# Substitutions in a minibinder against a Pseudomonadota ATPase

The binder covered a largely helical surface of an ATPase from Pseudomonadota, where exposed hydrophobic side chains lay among charged ones, bordered by a short strand and loops. All structures and binding outcomes here were computational predictions, and none was measured.

Target sequence: MKRYIITGTPGCGKTSVIRALELTGASVVSEAATDLIAFRQAQGDIEPWKYPNFIDDIVRLQKHRQVDMCADYSDLHFYDRSPICTYALALYLGFEPSHNLMSEIKRIHKYDIYEKQAFFLENLGFITNTDARQISFEDSLKFEQIHREAYAKFGYECVVIPAKPIDERAEIILRNISE

Starting binder, 64 residues: MLKEKLTKDMTIDELIEFLKRLKKELKKEGFSKAQIREIKKEALKILVGEDSDSVLKYYKRYKV

Structure prediction before any mutation:
């Protein structure tokens, strides 16, 4: 079993590419941050990202999902973002990385949880509207910079997937991991 | 089946345990991995404080 990170900025078409990978027989894990935001907004916490506990909650859900996938026997697992993305998000929001976040980053490195090739979907040049996204296009470019620097900091290679049709992007990813 | 509901006061740990049980129950009922993933996302969006009937309503929407 190999675990690959799929990442990129808002509007990169990540959800559609991940769905295409799932249809080929891979197992996929949904983005924890998006789900946590939806959960907290349903509870009446409209802007959960304003408080540092938001980051720790993401880390808790991310770890749970990764550990839960150990029972999935598929040869390929694709993760919609990662604890490295959560580190970038913490910096973007102006929070210092918490003990819990750093402990999870240490855990994923210690056990080689994720493959060191992270697939970064190239920006499509616009933002799609989603309930989970609360940033402008200019802010999305700033987050992209912090995001890519975080992956490099922790020893990941971002393999840039060019802006192409969804099926072509999924094929490029699969070719890169089948070498 | 779904005997618990999402609540306004649910902690992240309680949410994690709820999602684990929901996944286990849906697998036993023959839902696909993709269906389970979507049902869990809808359960997160359901209004907090409703009983299990609201979650079950979304569950039945995906069962044909």
């Amino acid at each position: 079993m190999k675990r690959y990170i799929i990442t990129g900025t808002p509007g990169c078409g990540k959800t559609s590419v991940i769905r295409a990978l799932e249809l080929t027989g891979a197992s996929v894990v949904s983005e924890a941050a998006t789900d946590l935001i939806a959960f907290r907004q349903a509870q009446g916490d409209i802007e959960p990202w304003k408080y540092p506990n938001f980051i720790d909650d993401i880390v808790r859900l991310q770890k749970h999902r990764q550990v839960d996938m150990c029972a999935d026997y598929s040869d390929l697992h694709f993760y919609d973002r990662s604890p490295i993305c959560t580190y970038a998000l913490a910096l973007y929001l102006g929070f210092e990385p918490s003990h819990n976040l750093m402990s999870e980053i240490k855990r994923i490195h210690k056990y080689d949880i994720y493959e060191k090739q992270a697939f970064f979907l190239e920006n499509l040049g616009f933002i799609t509207n989603t309930d989970a996204r609360q940033i402008s296009f200019e802010d999305s470019l700033k987050f992209e910079q912090i995001h890519r620097e975080a992956y490099a900091k922790f020893g990941y290679e971002c393999v840039v997937i060019p802006a192409k049709p969804i099926d072509e992007r999924a094929e490029i990813i699969l070719r890169n991991i089948s070498e | 089946m779904l005997k618990e509901k999402l609540t306004k006061d649910m902690t992240i740990d309680e949410l994690i345990e709820f999602l684990k049980r929901l996944k286990k129950e849906l697998k036993k009922e023959g839902f696909s991995k993709a269906q389970i993933r979507e049902i869990k996302k809808e359960a997160l969006k359901i209004l907090v404080g409703e009983d299990s009937d609201s979650v079950l309503k979304y569950y039945k929407r995906y069962k044909v």

In the starting model, the binder's N-terminal loop ran past target F39, R40 and Q43. Its first helix lay against target D57, R60, L61, H64 and D68, while its second stretched from target E22 and D72 to D35 and F39. Each candidate was made from, and compared with, the best design so far, called the template.

## Candidate 1

Changing I to A at position 12 was predicted to diminish binding. In the binder's first helix, I12 had rested against target D57 and R60. The alanine variant could not be placed confidently, so its contacts were unknown, but a methyl group probably covered too little of that surface.

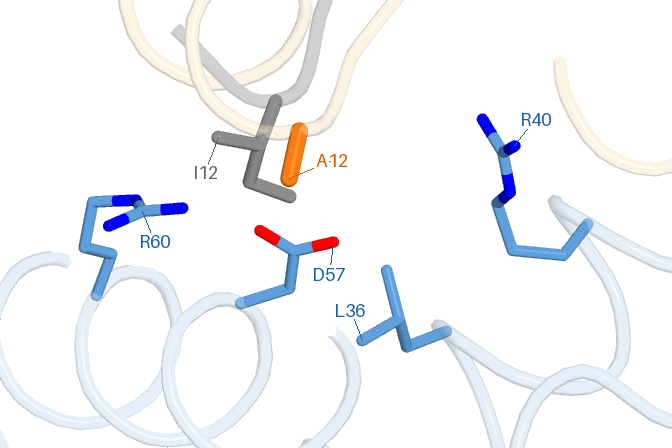
I to A at position 12 near target L36, R40, D57 and R60, with the old side chain gray, the new one orange and target residues blue. Only one of the repeated predictions is pictured each time, with dashes for its possible hydrogen bonds; the text goes by what most predictions agree on, which may be fewer bonds.

## Candidate 2

With I to D at position 16, predicted affinity fell. One turn further along the helix, I16 had nestled among target R60, L61 and H64. No reliable binding arrangement emerged for the aspartate. Burying a carboxylate beside L61 may have cost more than the nearby arginine could repay.

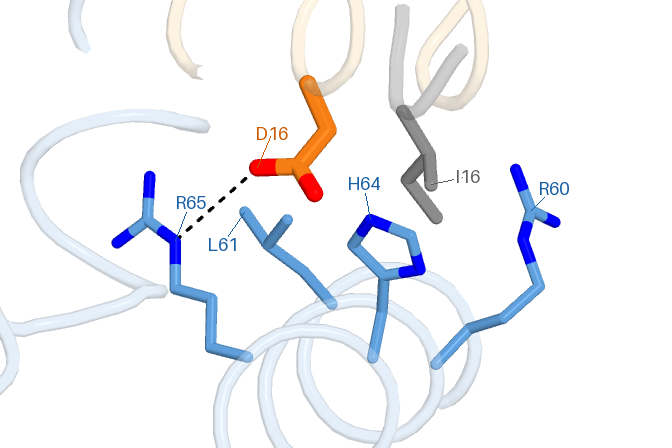
I to D at position 16, with target R60, L61, H64 and R65.

## Candidate 3

Substituting A to R at position 34 raised predicted affinity. The alanine, in the binder's second helix, had only grazed target E22, whereas arginine lay against both E22 and R19. The added contact apparently outweighed having two positive charges close together. This candidate became the template.

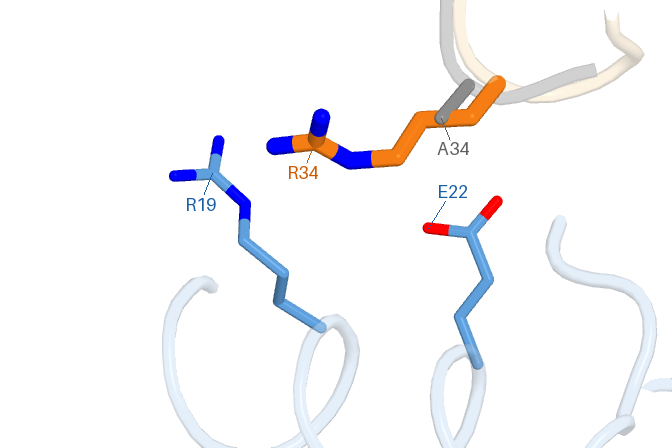
A to R at position 34, with target R19 and E22.

## Candidate 4

L to V at position 6 was predicted to diminish binding. Both side chains merely brushed target F39 from the binder's N-terminal loop, and binder M10 even gained a backbone hydrogen bond to target Q43. The contacts did not explain the decline.

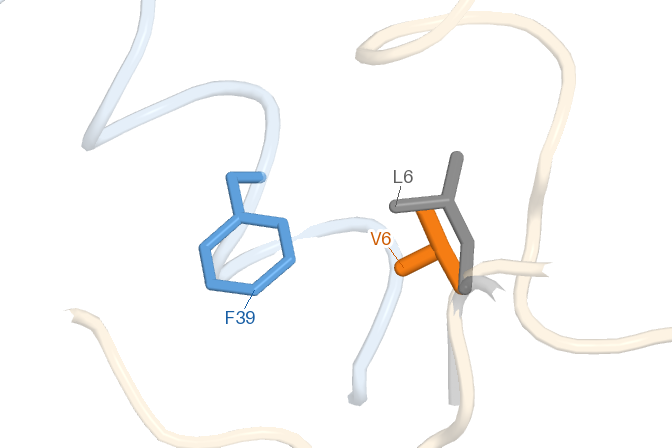
L to V at position 6, with target F39.

## Candidate 5

This candidate combined M to Q at position 10, I to T at position 16 and K to T at position 20, and predicted affinity fell sharply. Binder M10 had leaned on target F39, with its backbone hydrogen-bonded to R40. Binder I16 had covered target R60, L61 and H64, and K20 had also met H64. The variant's placement was uncertain. Losing nonpolar surface at several sites was a plausible cause, though no single substitution could be blamed.

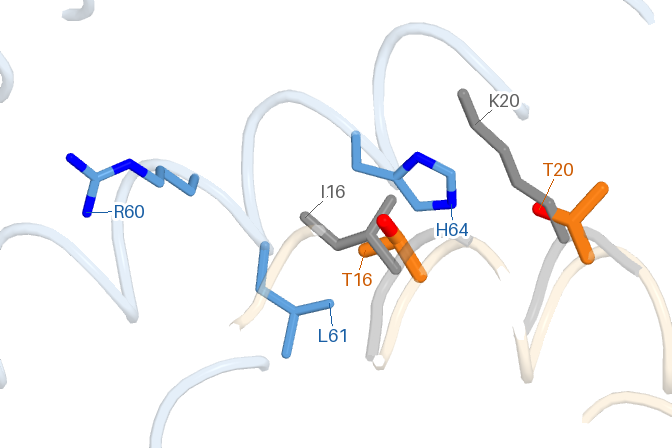
I to T at position 16 and K to T at position 20, with target R60, L61 and H64.

## Candidate 6

Together, M to R at position 10, R to T at position 37 and V to S at position 48 lowered predicted affinity. The binder adopted a different pose, in which none of the new residues held a lasting target contact. Gone were M10's contacts with target F39 and R40, R37's salt bridge to target E22 and contact with V28, and V48's contact with target A42. Their separate contributions remained unresolved.

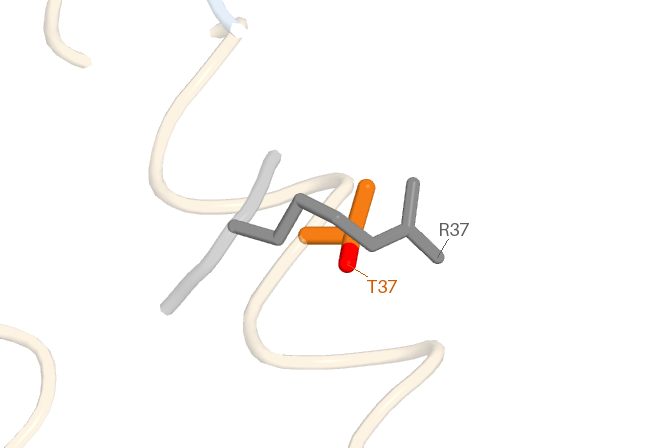
R to T at position 37, with the old binder laid onto the new pose and no target residue close enough to draw.

## Candidate 7

Predicted affinity dropped with R to K at position 34. The arginine had lain against target R19 and E22, but the lysine variant yielded no trustworthy pose. Since both alanine and lysine fared worse, arginine's broad, flat guanidinium group probably mattered more than positive charge alone.

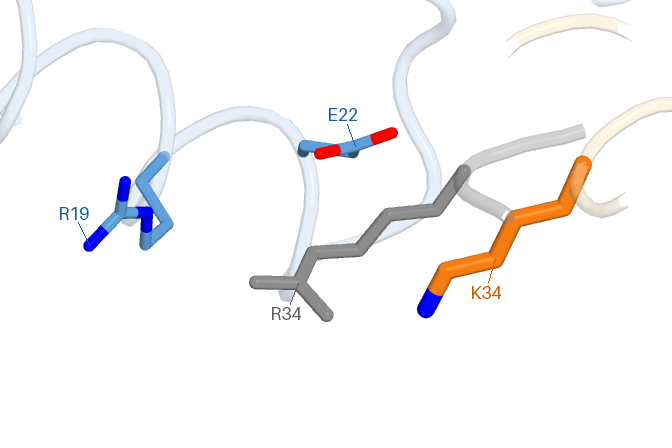
R to K at position 34, with target R19 and E22.

## Candidate 8

Replacing K with Q at position 8 was predicted to diminish binding. The lysine, in the binder's N-terminal loop, had rested on target Q43. With glutamine the complex could not be modelled confidently, leaving it unclear whether length, charge or loop shape was responsible.

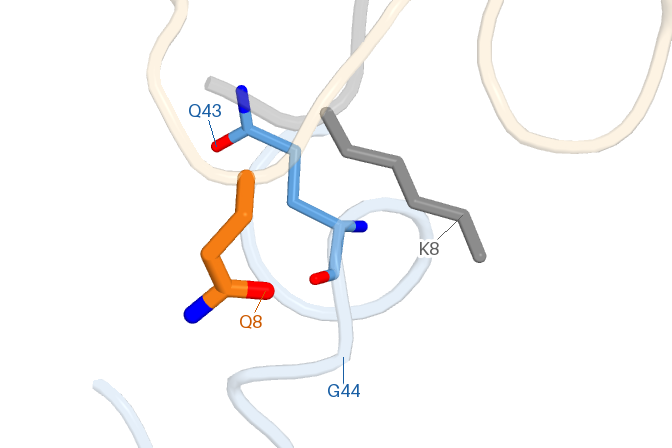
K to Q at position 8, with target Q43 and G44.

## Candidate 9

K to E at position 40 was predicted to boost binding. This second-helix lysine had made no persistent target contact, while glutamate just reached target R65. Binder K33 gained a hydrogen bond to target S27, and binder R37 settled against target S30 and hydrogen-bonded to it. Reversing the charge near R65 may have eased repulsion and seated the helix better. The template now carried R34 and E40.

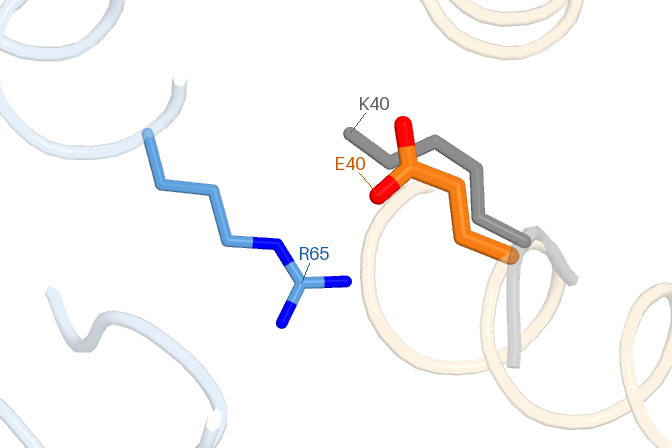
K to E at position 40, with target R65.

## Candidate 10

When position 8 went from K to N, predicted affinity fell. Asparagine kept the contact with target Q43, but the distant hydrogen bond from binder R37 to target S30 disappeared. Both neutral amides had now trailed lysine, suggesting that its charge or length helped, although the local contacts did not show how.

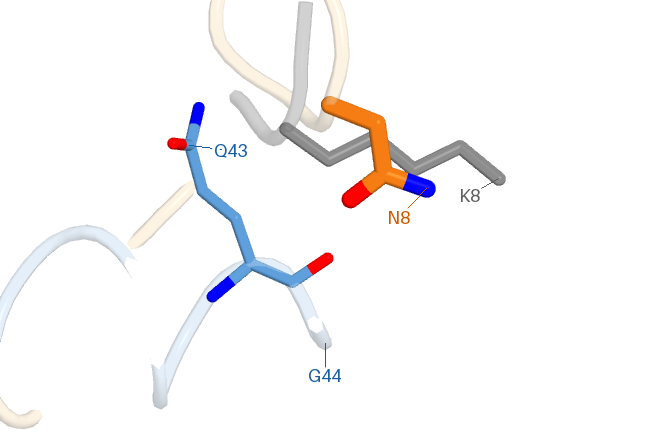
K to N at position 8, with target Q43 and G44.

## Candidate 11

R to E at position 37 brought a large fall in predicted affinity. The arginine had formed a salt bridge with target E22, lain across V28 and S30, and hydrogen-bonded to S30. Glutamate retained only a faint touch on S30, and binder K33 lost its hydrogen bond to target S27. The shorter, acidic side chain was probably unable to span this patch and repelled by E22.

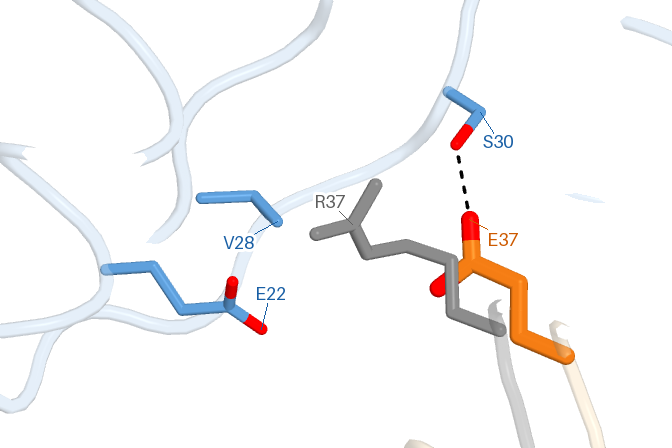
R to E at position 37, with target E22, V28 and S30.

## Candidate 12

With M to S at position 10, K to R at position 45 and S to I at position 52, predicted affinity rose. Serine gave up methionine's contact with target F39, but its backbone hydrogen-bonded to Q43 as well as R40. R45 lay against target A38 as lysine had, and position 52, in the third helix, still had no stable target contact.

Elsewhere, binder K41 met target S30, while binder K8 and R37 no longer rested against target Q43 and S30, respectively. A better-seated loop was one possible explanation, but no substitution was isolated. All three entered the template.

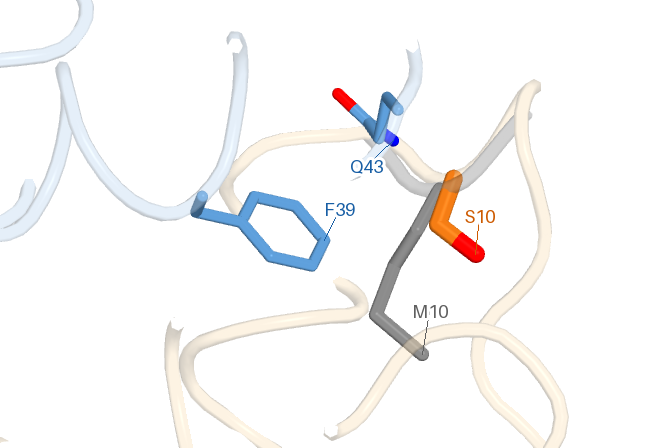
M to S at position 10, with target F39 and Q43.

## Candidate 13

The combination of L to A at position 6, S to T at position 10 and L to A at position 15 was predicted to diminish binding. Position 6 lost its hold on target F39, although A15 still reached that ring. T10 touched it too and kept both backbone hydrogen bonds. Binder I12 gained contacts with target L36 and F39, and K41 with target D35, while V48 left F39. Trimming two leucines may have left the ring less snugly covered, but the substitutions were not tested separately.

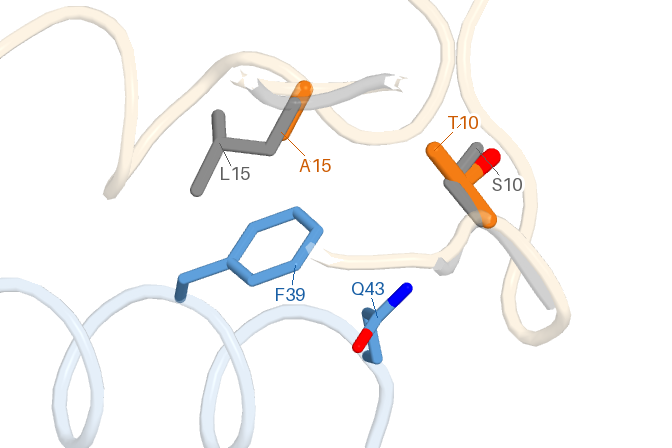
S to T at position 10 and L to A at position 15, with target F39 and Q43.

## Candidate 14

On the updated template, L to V at position 6 again lowered predicted affinity. Valine rested against target F39, as leucine had. Binder R45 gained a salt bridge to target D35, while S10 lost its backbone hydrogen bond to target Q43. That bond had been gained in candidate 4, so it could not explain both declines. Leucine's longer shape may simply have suited this loop better.

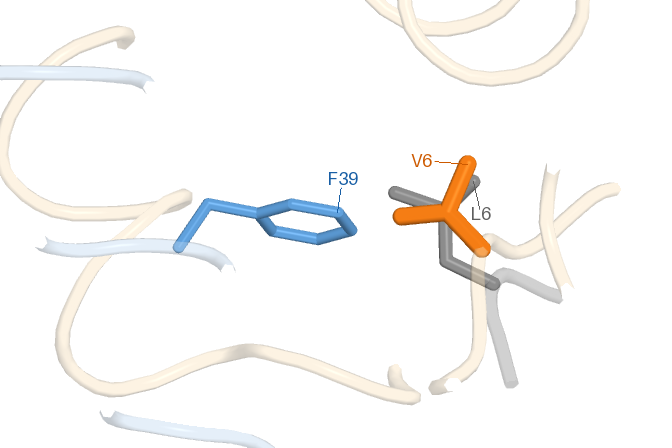
L to V at position 6, with target F39.

## Candidate 15

I to S at position 16 left predicted affinity about the same. Serine kept only H64 of isoleucine's three target partners, but binder I12 gained contacts with target L36 and L61, and D13 lay against target R60. Meanwhile, binder L6 left target F39, K20 left H64, and K23 lost its salt bridge to D68. The new contacts may have offset the losses, suggesting that aspartate's earlier penalty involved charge more than size. The template kept I16.

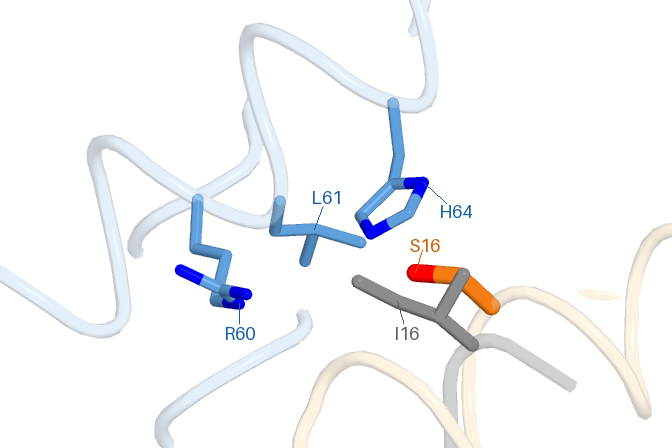
I to S at position 16, with target R60, L61 and H64.

## The resulting design

Candidate 12 was the best overall, with a confidently modelled interface and predicted affinity far above the start. It carried M to S at position 10, A to R at position 34, K to E at position 40, K to R at position 45 and S to I at position 52.

Final sequence: MLKEKLTKDSTIDELIEFLKRLKKELKKEGFSKRQIREIEKEALRILVGEDIDSVLKYYKRYKV

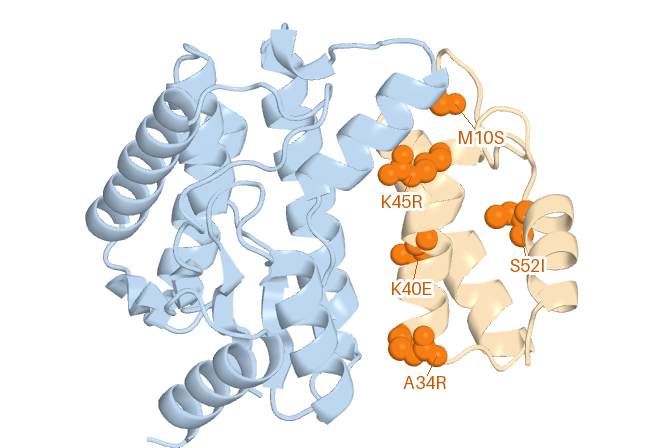
The final complex, with the target pale blue, the binder pale orange and side chains that differ from the start as orange spheres.

## What the predictions favored

Around target F39, the predictions favored hydrophobic cover from binder L6, L15, L44 and V48, with leucine preferred to valine at position 6. The neighboring binder backbone hydrogen-bonded to target R40 and Q43. Lysine outperformed amides at position 8, while serine at position 10 was supported only in combination.

Along the first helix, position 12 favored bulky isoleucine over alanine, and position 16 accepted isoleucine or serine. Binder D13 and K23 paired with target R60 and D68, though neither was varied.

On the second helix, the models favored arginine at positions 34 and 37 beside target E22, and glutamate over lysine at position 40 near target R65. Binder K33, also never varied, paired with target D72. The changes to avoid were an acid at position 16 or especially 37, lysine in place of R34, and trimming several hydrophobic contacts at once.